The target was a TusA family sulfurtransferase from Bacilli.

Target sequence: MSVDKVLDVKGLACPMIVKTKKAMDELEPGQVLEIYATDKGAKNDLTAWAKSSGHELLKHEEENGVLKS

Starting antibody Fv, numbered sequentially along each chain: VH: QVQLVQSGAEVKKPGASVKVSCRASGYLFELDSISWVRQAPGQGLEWMGWIFPTVDVTDYSQKLQGRVTMTTDTSTNTVYMELRTLQSDDTAVYYCARIEYSDNPTDDSKLTWVWGQGTTVTVSS VL: DVVMTQSPLSLPVTLGQPASISCRSSQSLVRYYGNNLLNWFQQGPGQSPRRLIYKASNRDSGVPDRFSGSGSGTDFTLKISRVEAEDVGVYYCMQGISIRHTFGGGTKVEIK

Here is the predicted structure of the unmutated complex.
């Protein structure tokens, strides 16, 4: 899988969403962002945000998630 | 020092909407949020949602999703919380709170909470 | 959502005696770097809330040292070593681990 941008937000909660939105805004449609996020609930939070914002969550593992815009 | 000033008390009928304002007197940075918390008479605090005004990112509590909207007027440094389809159990004091977040995951000493004075909303027929 | 459960709901305390308030979460509140994202708030009668404790055990600015927080993971405690008249009010725990914050139900501290 080709990754166009990497974002490290380990240890963040609400700022994770702000930084993810900003990183996705810099990408063209079809480009892929890999996110490193490990806080409790990050999987659920990232999944919900991707769905509500129109992004596709491709993978979510313990320490990373992969979004496609 | 940042202060938050909320709009005045409101009396509404069931089915109406209310829009409460929260004006910040200081600069809001990218990681400053305005959160809304309400408290029904004699009850506990209930988190409603937050907005990061400078980047226009929001999230709402599951209970209120679909009925609440938070928006920003950057020209006046004001955040609005609108709650629609009001019922009697929406009677509460509505607080806004500014939370300054750190983008350093180990530097929590810079997270601050500043509360507005509260806005009483009464829903009655 | 993360469920926060406080006990007791009401805590009458003799002036000068200690008080202890429990908060339990439905999920671990530990951040990746080990901090526990548990806050304690105090709300006096007719007042806006104010934060007492952040990261489970750190006192906020201006908070007297008779207030202390402890706990880790899912079990947390707020202690007041010697209750003073000004300590009456309702105390709330709140988790910050999820982007959707939740409060405990509150504990009313009153002088008996």
């Amino acid at each position: 899988m080709s990754v166009d941008k990497v974002l490290d937000v380990k240890g963040l909660a609400c700022p994770m969403i702000v930084k993810t939105k900003k990183a996705m805004d810099e990408l063209e449609p079809g480009q892929v962002l890999e996110i490193y996020a490990t806080d409790k609930g990050a999987k659920n939070d990232l999944t919900a945000w991707a769905k509500s914002s129109g992004h596709e969550l491709l993978k979510h593992e313990e320490e990373n998630g992969v979004l496609k815009s | 020092q940042v202060q938050l000033v909320q709009s005045g008390a409101e009396v509404k009928k069931p089915g109406a909407s209310v829009k409460v304002s929260c004006r910040a007197s200081g600069y809001l940075f990218e990681l400053d949020s305005i959160s809304w918390v309400r408290q029904a008479p004699g009850q506990g605090l209930e988190w409603m949602g937050w907005i990061f005004p400078t980047v226009d990112v929001t999230d709402y509590s599951q209970k209120l999703q679909g009925r609440v909207t938070m928006t920003t007027d950057t020209s006046t440094n004001t955040v609005y919380m609108e709650l629609r389809t009001l019922q009697s159990d929406d009677t509460a004091v509505y607080y806004c709170a500014r939370i300054e977040y750190s983008d350093n995951p180990t530097d929590d000493s810079k997270l601050t909470w500043v509360w507005g004075q509260g806005t009483t909303v009464t829903v009655s027929s | 959502d993360v469920v926060m459960t406080q006990s007791p709901l009401s805590l009458p305390v003799t002036l000068g005696q200690p008080a202890s308030i429990s908060c339990r979460s439905s999920q671990s509140l530990v951040r990746y770097y080990g901090n526990n994202l548990l806050n304690w708030f105090q709300q006096g009668p007719g007042q806006s809330p104010r934060r007492l404790i952040y990261k489970a055990s750190n006192r906020d600015s201006g908070v007297p040292d008779r207030f202390s927080g402890s706990g880790s993971g899912t079990d947390f405690t707020l202690k007041i070593s010697r209750v003073e008249a000004e300590d009456v009010g309702v105390y709330y725990c709140m988790q910050g681990i999820s982007i959707r914050h939740t409060f405990g139900g509150g504990t009313k501290v009153e002088i008996k």

Every structure and binding outcome here was computed rather than measured.

The first variant combined heavy p.Val55Gln with light p.Arg31His and p.Ile97His. Val55 had rested against target Val18, Arg31 had hydrogen-bonded to the target's Gly11 backbone, and Ile97 had grazed its Ala13. The substitutions left a weaker predicted binder, so the starting design remained the parent. No reliable pose emerged to explain why.

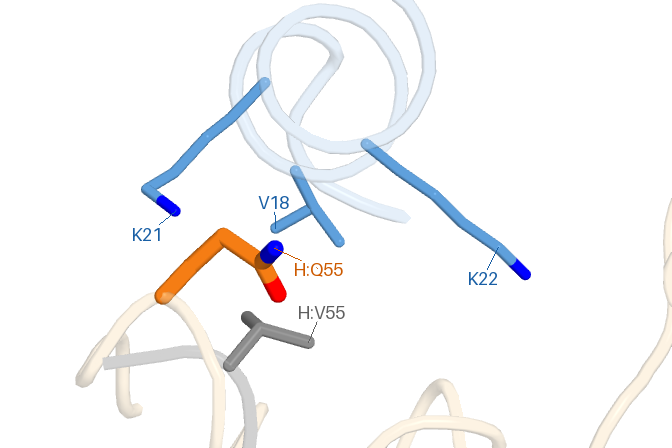
Heavy p.Val55Gln, old side chain gray and new orange, with target Val18, Lys21 and Lys22 in blue. Throughout, dashed lines are the polar contacts of just the one model drawn; some don't hold up in repeat predictions, and the text doesn't count them.

Heavy p.Tyr101Arg came with light p.Tyr32Val and p.Ile99Val. Tyr101 had covered target Cys14 and Pro15, Tyr32 had met target Lys10, Thr38 and Asp39, and Ile99 had lain against target Ala13, Cys14, Ile17 and Asp45. When these were applied, predicted binding fell sharply. The pose was uncertain, but reduced nonpolar packing around target Cys14 was a plausible cause.

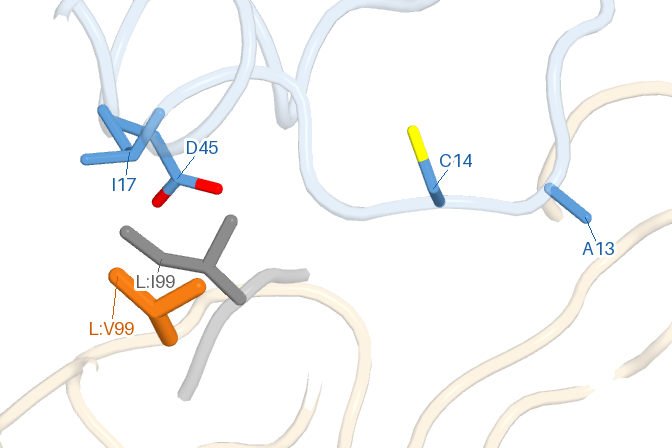
Light p.Ile99Val with target Ala13, Cys14, Ile17 and Asp45.

Heavy p.Asp108Ser, at a position without steady contact, joined light p.Arg31Asn and p.His101Leu. Arg31 had bonded to target Gly11, and His101 had brushed target Cys14. The bottom line was poorer predicted binding. Asparagine may have lacked arginine's reach, though no dependable structure showed this.

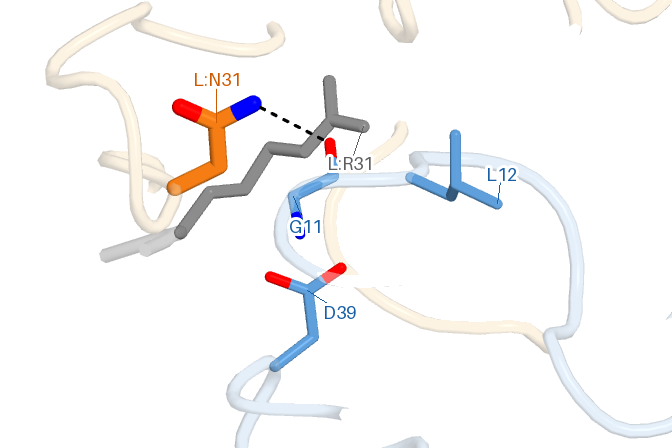
Light p.Arg31Asn with target Gly11, Leu12 and Asp39.

Light p.Tyr32Asn and p.Ile99Val replaced residues whose backbones had bonded to target Asp39 and Asp45, respectively. The pair made the modelled binder weaker. Its placement was unresolved, and neither substitution could be blamed alone.

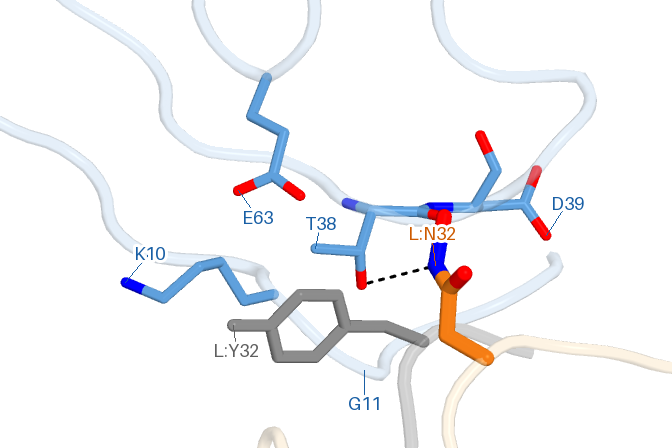
Light p.Tyr32Asn with target Lys10, Thr38 and Asp39.

Heavy p.Leu31Ser and light p.Tyr32Asp removed a leucine lying on target Pro15 and Val18 and a ring lying on target Lys10 and Thr38. With both applied, computed binding went down. Contacts were uncertain, but serine may have covered the nonpolar helix face poorly, and aspartate may have repelled target Asp39.

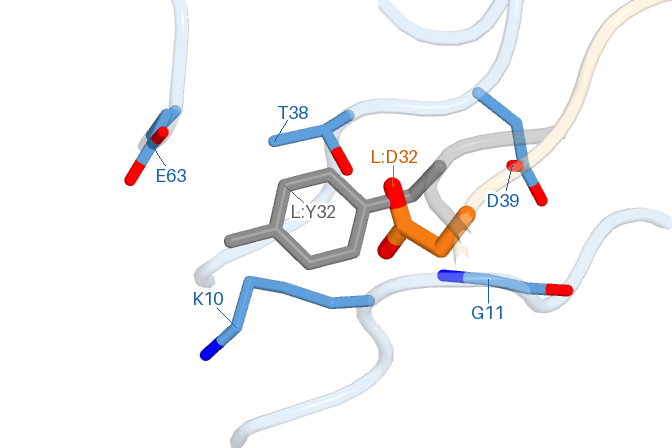
Light p.Tyr32Asp, overlaid on the parent's pose, with target Lys10, Thr38 and Asp39.

Heavy p.Val57Trp and light p.Tyr32Trp enlarged the valine against target Lys21 and the tyrosine beside target Thr38. The verdict was much poorer predicted binding. Without a trustworthy pose, crowding by the bulky indole rings remained only a possibility.

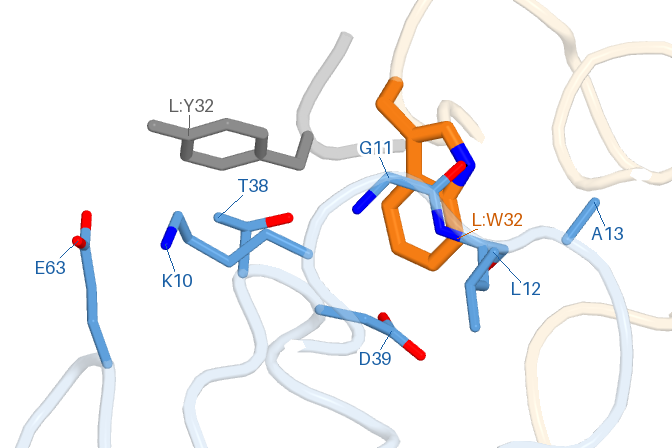
Light p.Tyr32Trp with target Lys10, Gly11, Thr38 and Asp39.

Heavy p.Leu31Gly and p.Tyr101Arg changed residues that had shared target Pro15, while light p.Tyr32Gly removed the ring beside target Lys10. They left a far weaker predicted binder. No settled pose resulted, perhaps because Pro15 lost its cover and the glycines loosened their loops.

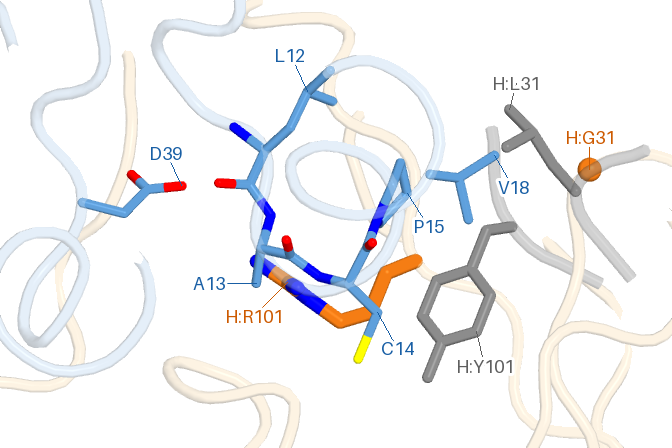
Heavy p.Tyr101Arg and p.Leu31Gly, overlaid on the parent's pose, with target Cys14, Pro15 and Val18.

Heavy p.Ser102Leu accompanied light p.Tyr33Phe. Ser102 had skimmed target Leu12 and Pro15, and Tyr33 had rested on target Gly11. Once they were applied, modelled binding dropped steeply. The new interface was undefined, and the modest former contacts did not explain so large a loss.

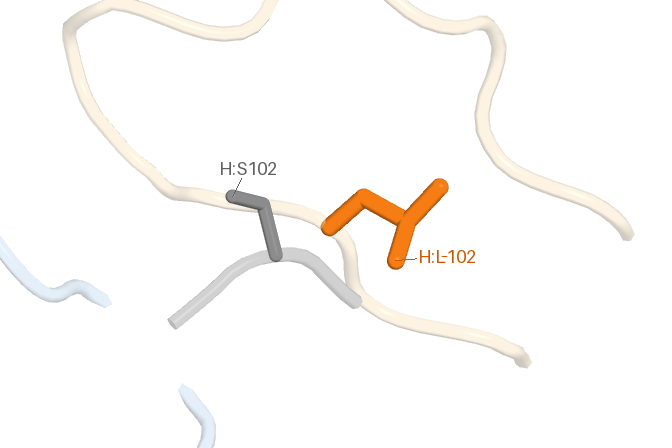
Heavy p.Ser102Leu, with no target residue near enough to draw.

Heavy p.Leu31Tyr came with light p.Ile97Tyr and p.Ser98Arg. Leu31 had covered target Pro15 and Val18, Ile97 had grazed target Ala13, and Ser98 had hydrogen-bonded to target Asp45. The bottom line was improved predicted binding, and this variant became the parent.

Heavy Tyr31 kept leucine's contacts and also reached target Lys19. In CDR-L3, Tyr97 and Arg98 both settled against target Gly41, Tyr97 hydrogen-bonding to its backbone and Arg98 forming a salt bridge with target Asp45. Elsewhere, heavy Val55 reached target Lys22, and light Arg31 pressed on target Gly11 and bonded to the Leu12 backbone. Longer reach and charge pairing probably helped, although no substitution was tested alone.

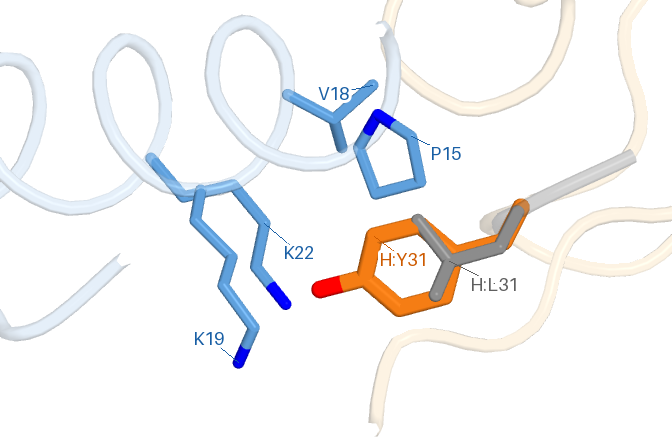
Heavy p.Leu31Tyr with target Pro15, Val18, Lys19 and Lys22.

Light p.Arg31Asn and p.Arg98Lys replaced arginines that, in the new parent, formed salt bridges with target Asp39 and Asp45, respectively. The pair left a much weaker modelled binder, with no reliable pose. Asparagine lacked the charge, and lysine may not have reproduced arginine's hydrogen-bonding geometry.

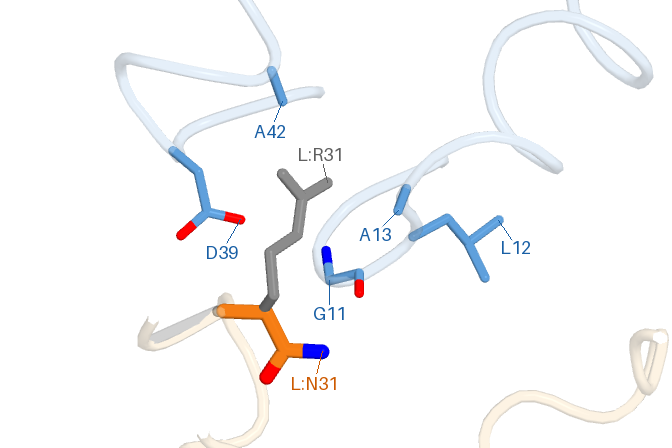
Light p.Arg31Asn, overlaid on the parent's pose, with target Gly11, Leu12 and Asp39.

Heavy p.Phe52Leu joined light p.Tyr97Phe and p.Ile99Asn. Phe52 had covered target Cys14 and Val18, Tyr97 had bonded to target Gly41, and Ile99 had met target Cys14, Ile17 and Asp45. With these applied, expected binding fell sharply. The pose was unclear, but losing the tyrosine hydroxyl or the hydrophobic cover over Cys14 could have contributed.

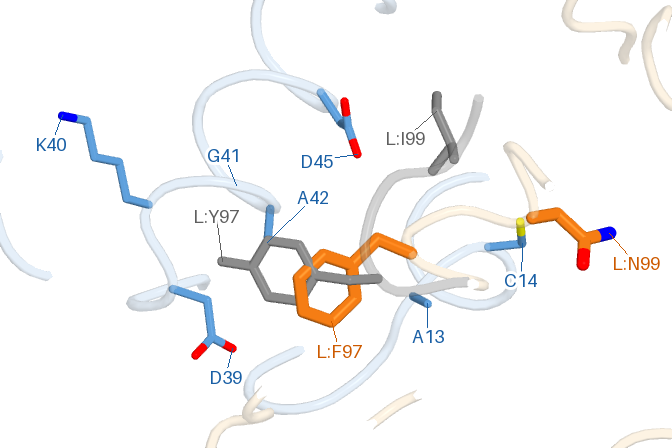
Light p.Ile99Asn and p.Tyr97Phe, overlaid on the parent's pose, with target Cys14, Gly41 and Asp45.

Heavy p.Phe29Ser and light p.Tyr32Ser replaced a phenylalanine without lasting target contact and the tyrosine against target Lys10 and Thr38. The result was improved computed binding, and both entered the parent. Ser32 kept the backbone bond to target Asp39 and added side-chain hydrogen bonds to Thr38 and Asp39. A small hydroxyl seemed to suit this polar loop, though heavy Ser29, still without steady contact, might have helped indirectly.

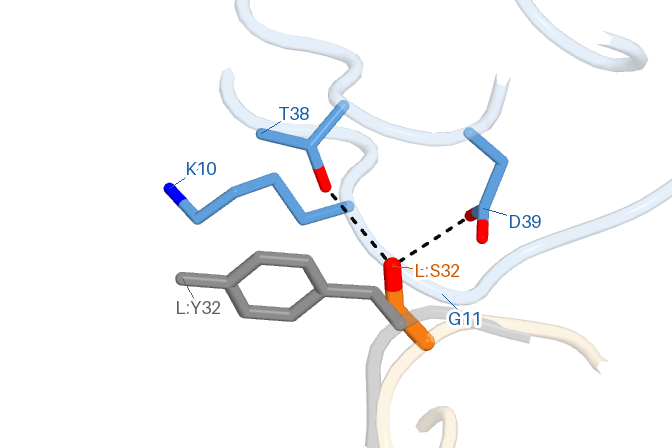
Light p.Tyr32Ser with target Lys10, Thr38 and Asp39.

Heavy p.Tyr101Arg and p.Ser102Gly came with light p.Arg98Asn. Tyr101 had covered target Cys14 and Pro15, Ser102 had skimmed target Leu12 and Pro15, and Arg98 had paired with target Asp45. They left a far weaker predicted binder. Its placement was uncertain, but lost aromatic packing and lost charge pairing were both plausible causes.

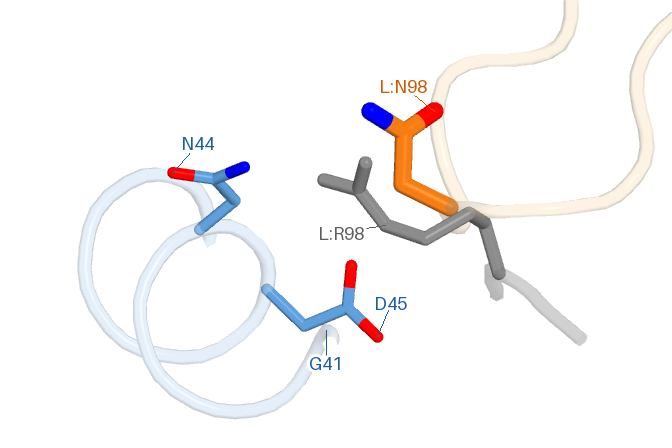
Light p.Arg98Asn with target Gly41, Asn44 and Asp45.

Heavy p.Thr58Ser joined light p.Gly96Asp and p.Arg100Lys. Gly96 had brushed target Ala13, and the others had made no steady contact. When they were applied, predicted binding went up, and all were carried into the parent. The new residues touched no more than the old, although light Tyr33 gained contact with target Lys10. Direct contacts did not explain the gain, which may have reflected a shift in the loops.

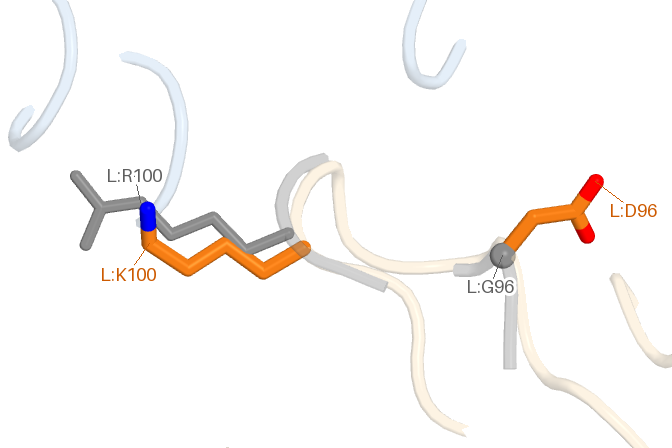
Light p.Gly96Asp and p.Arg100Lys, with no target residue near enough to draw.

Light p.Asp96Leu and p.Ile99Met changed the aspartate grazing target Ala13 and the isoleucine against target Cys14, Ile17 and Asp45. The bottom line was poorer modelled binding. Leu96 still only grazed Ala13, while Met99 lost Cys14. Light Leu37 took over from light Arg31 against target Ala13, and heavy Val55 lost target Lys22. Flexible methionine may have fitted less snugly than isoleucine.

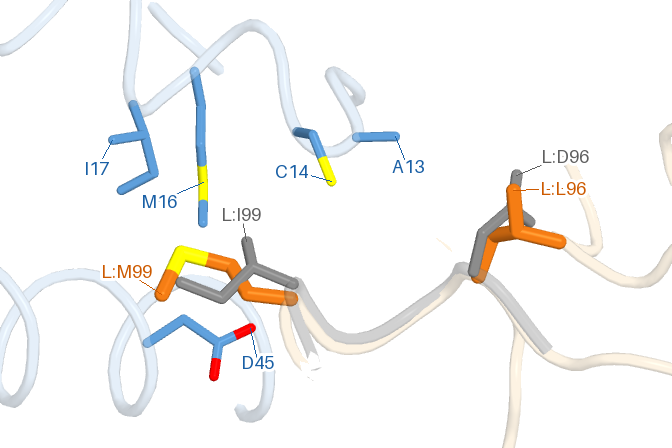
Light p.Ile99Met and p.Asp96Leu with target Ala13, Cys14, Ile17 and Asp45.

Heavy p.Tyr31Glu and light p.Ile99Gln replaced the ring spanning target Pro15, Val18 and Lys19 and the isoleucine beside target Cys14. They left a weaker computed binder. Glu31 traded its packing for salt bridges with target Lys19 and Lys22, while Gln99 lost target Cys14 and the backbone bond to Asp45. Heavy Trp50 also shifted from target Cys14 to Pro15 and Val18. The new charge pairs apparently did not offset the disturbed packing.

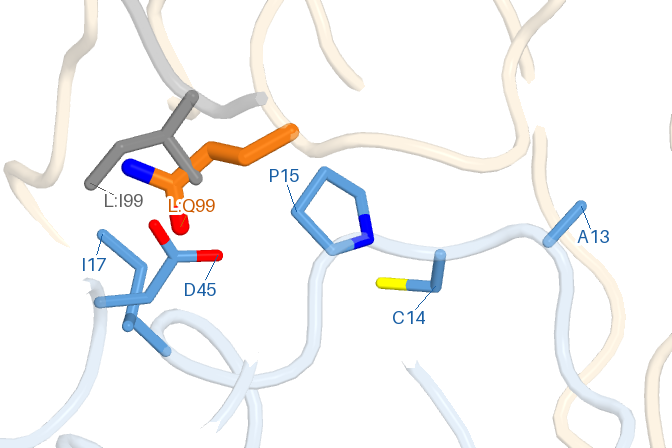
Light p.Ile99Gln with target Cys14, Ile17 and Asp45.

Heavy p.Val55Leu accompanied light p.Asp96Thr and p.Tyr97Gln. Val55 had touched target Val18 and Lys22, its backbone bonding to Lys21, while Asp96 had brushed target Ala13 and Tyr97 had held target Gly41. With these applied, predicted binding declined. Leu55 kept the packing but lost the bond, Thr96 still brushed Ala13, and Gln97 lost Gly41. Light Arg31 and Tyr33 also slipped off target Ala42 and Lys10, respectively. The missing hydrogen bonds probably contributed.

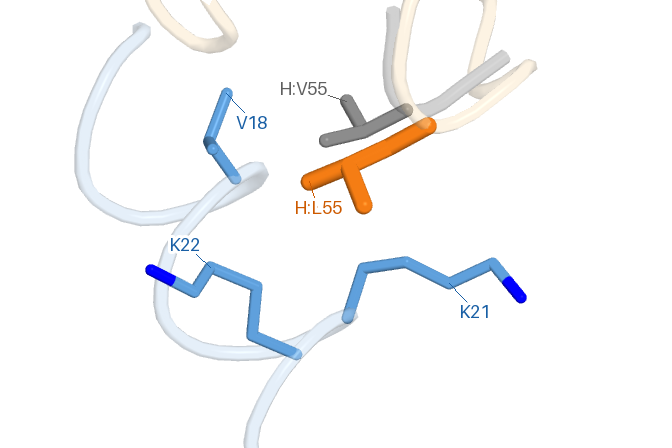
Heavy p.Val55Leu with target Val18, Lys21 and Lys22.

Heavy p.Glu30Asp and p.Ser102Thr altered the glutamate paired with target Lys22 and the serine skimming target Leu12 and Pro15. On balance, predicted binding was about the same, and the parent was kept. Asp30 lost its packing but retained the salt bridge, and Thr102 stayed peripheral. Charge seemed to matter more than length at heavy 30.

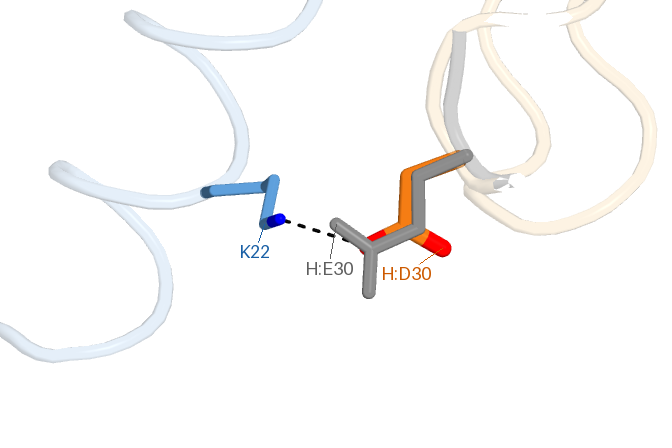
Heavy p.Glu30Asp with target Lys22.

The best design carried heavy p.Phe29Ser, p.Leu31Tyr and p.Thr58Ser, with light p.Tyr32Ser, p.Gly96Asp, p.Ile97Tyr, p.Ser98Arg and p.Arg100Lys. Its predicted binding was far better than the starting design's, and its interface was modelled with moderate confidence.

Final sequence: VH: QVQLVQSGAEVKKPGASVKVSCRASGYLSEYDSISWVRQAPGQGLEWMGWIFPTVDVSDYSQKLQGRVTMTTDTSTNTVYMELRTLQSDDTAVYYCARIEYSDNPTDDSKLTWVWGQGTTVTVSS VL: DVVMTQSPLSLPVTLGQPASISCRSSQSLVRSYGNNLLNWFQQGPGQSPRRLIYKASNRDSGVPDRFSGSGSGTDFTLKISRVEAEDVGVYYCMQDYRIKHTFGGGTKVEIK

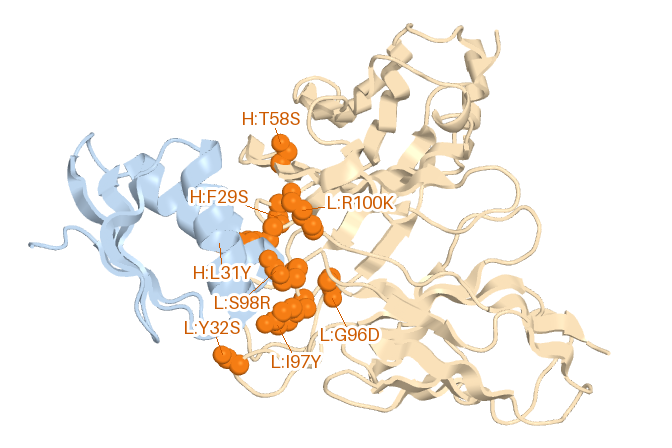
The final complex, target pale blue and binder pale orange, with substituted side chains as orange spheres.

The predictions favored aromatic and branched nonpolar side chains over the target helix bearing Cys14, Pro15, Ile17 and Val18, supplied by heavy Tyr31, Trp50, Phe52, Val55 and Tyr101 and by light Ile99. Around that core, they favored an acid at heavy 30 for target Lys22, and arginines at light 31 and 98 for target Asp39 and Asp45. Hydroxyl groups completed the interface, with light Ser32 facing target Thr38 and Asp39, and light Tyr97 reaching the backbone of target Gly41.

They disfavored variants with arginine at heavy 101, small or acidic residues at heavy 31, or replacements for light Arg31, Tyr97, Arg98 or Ile99, even conservative ones. At light 32, serine was the only replacement found in an improved variant. Because substitutions always came in groups, each of these preferences remained an inference.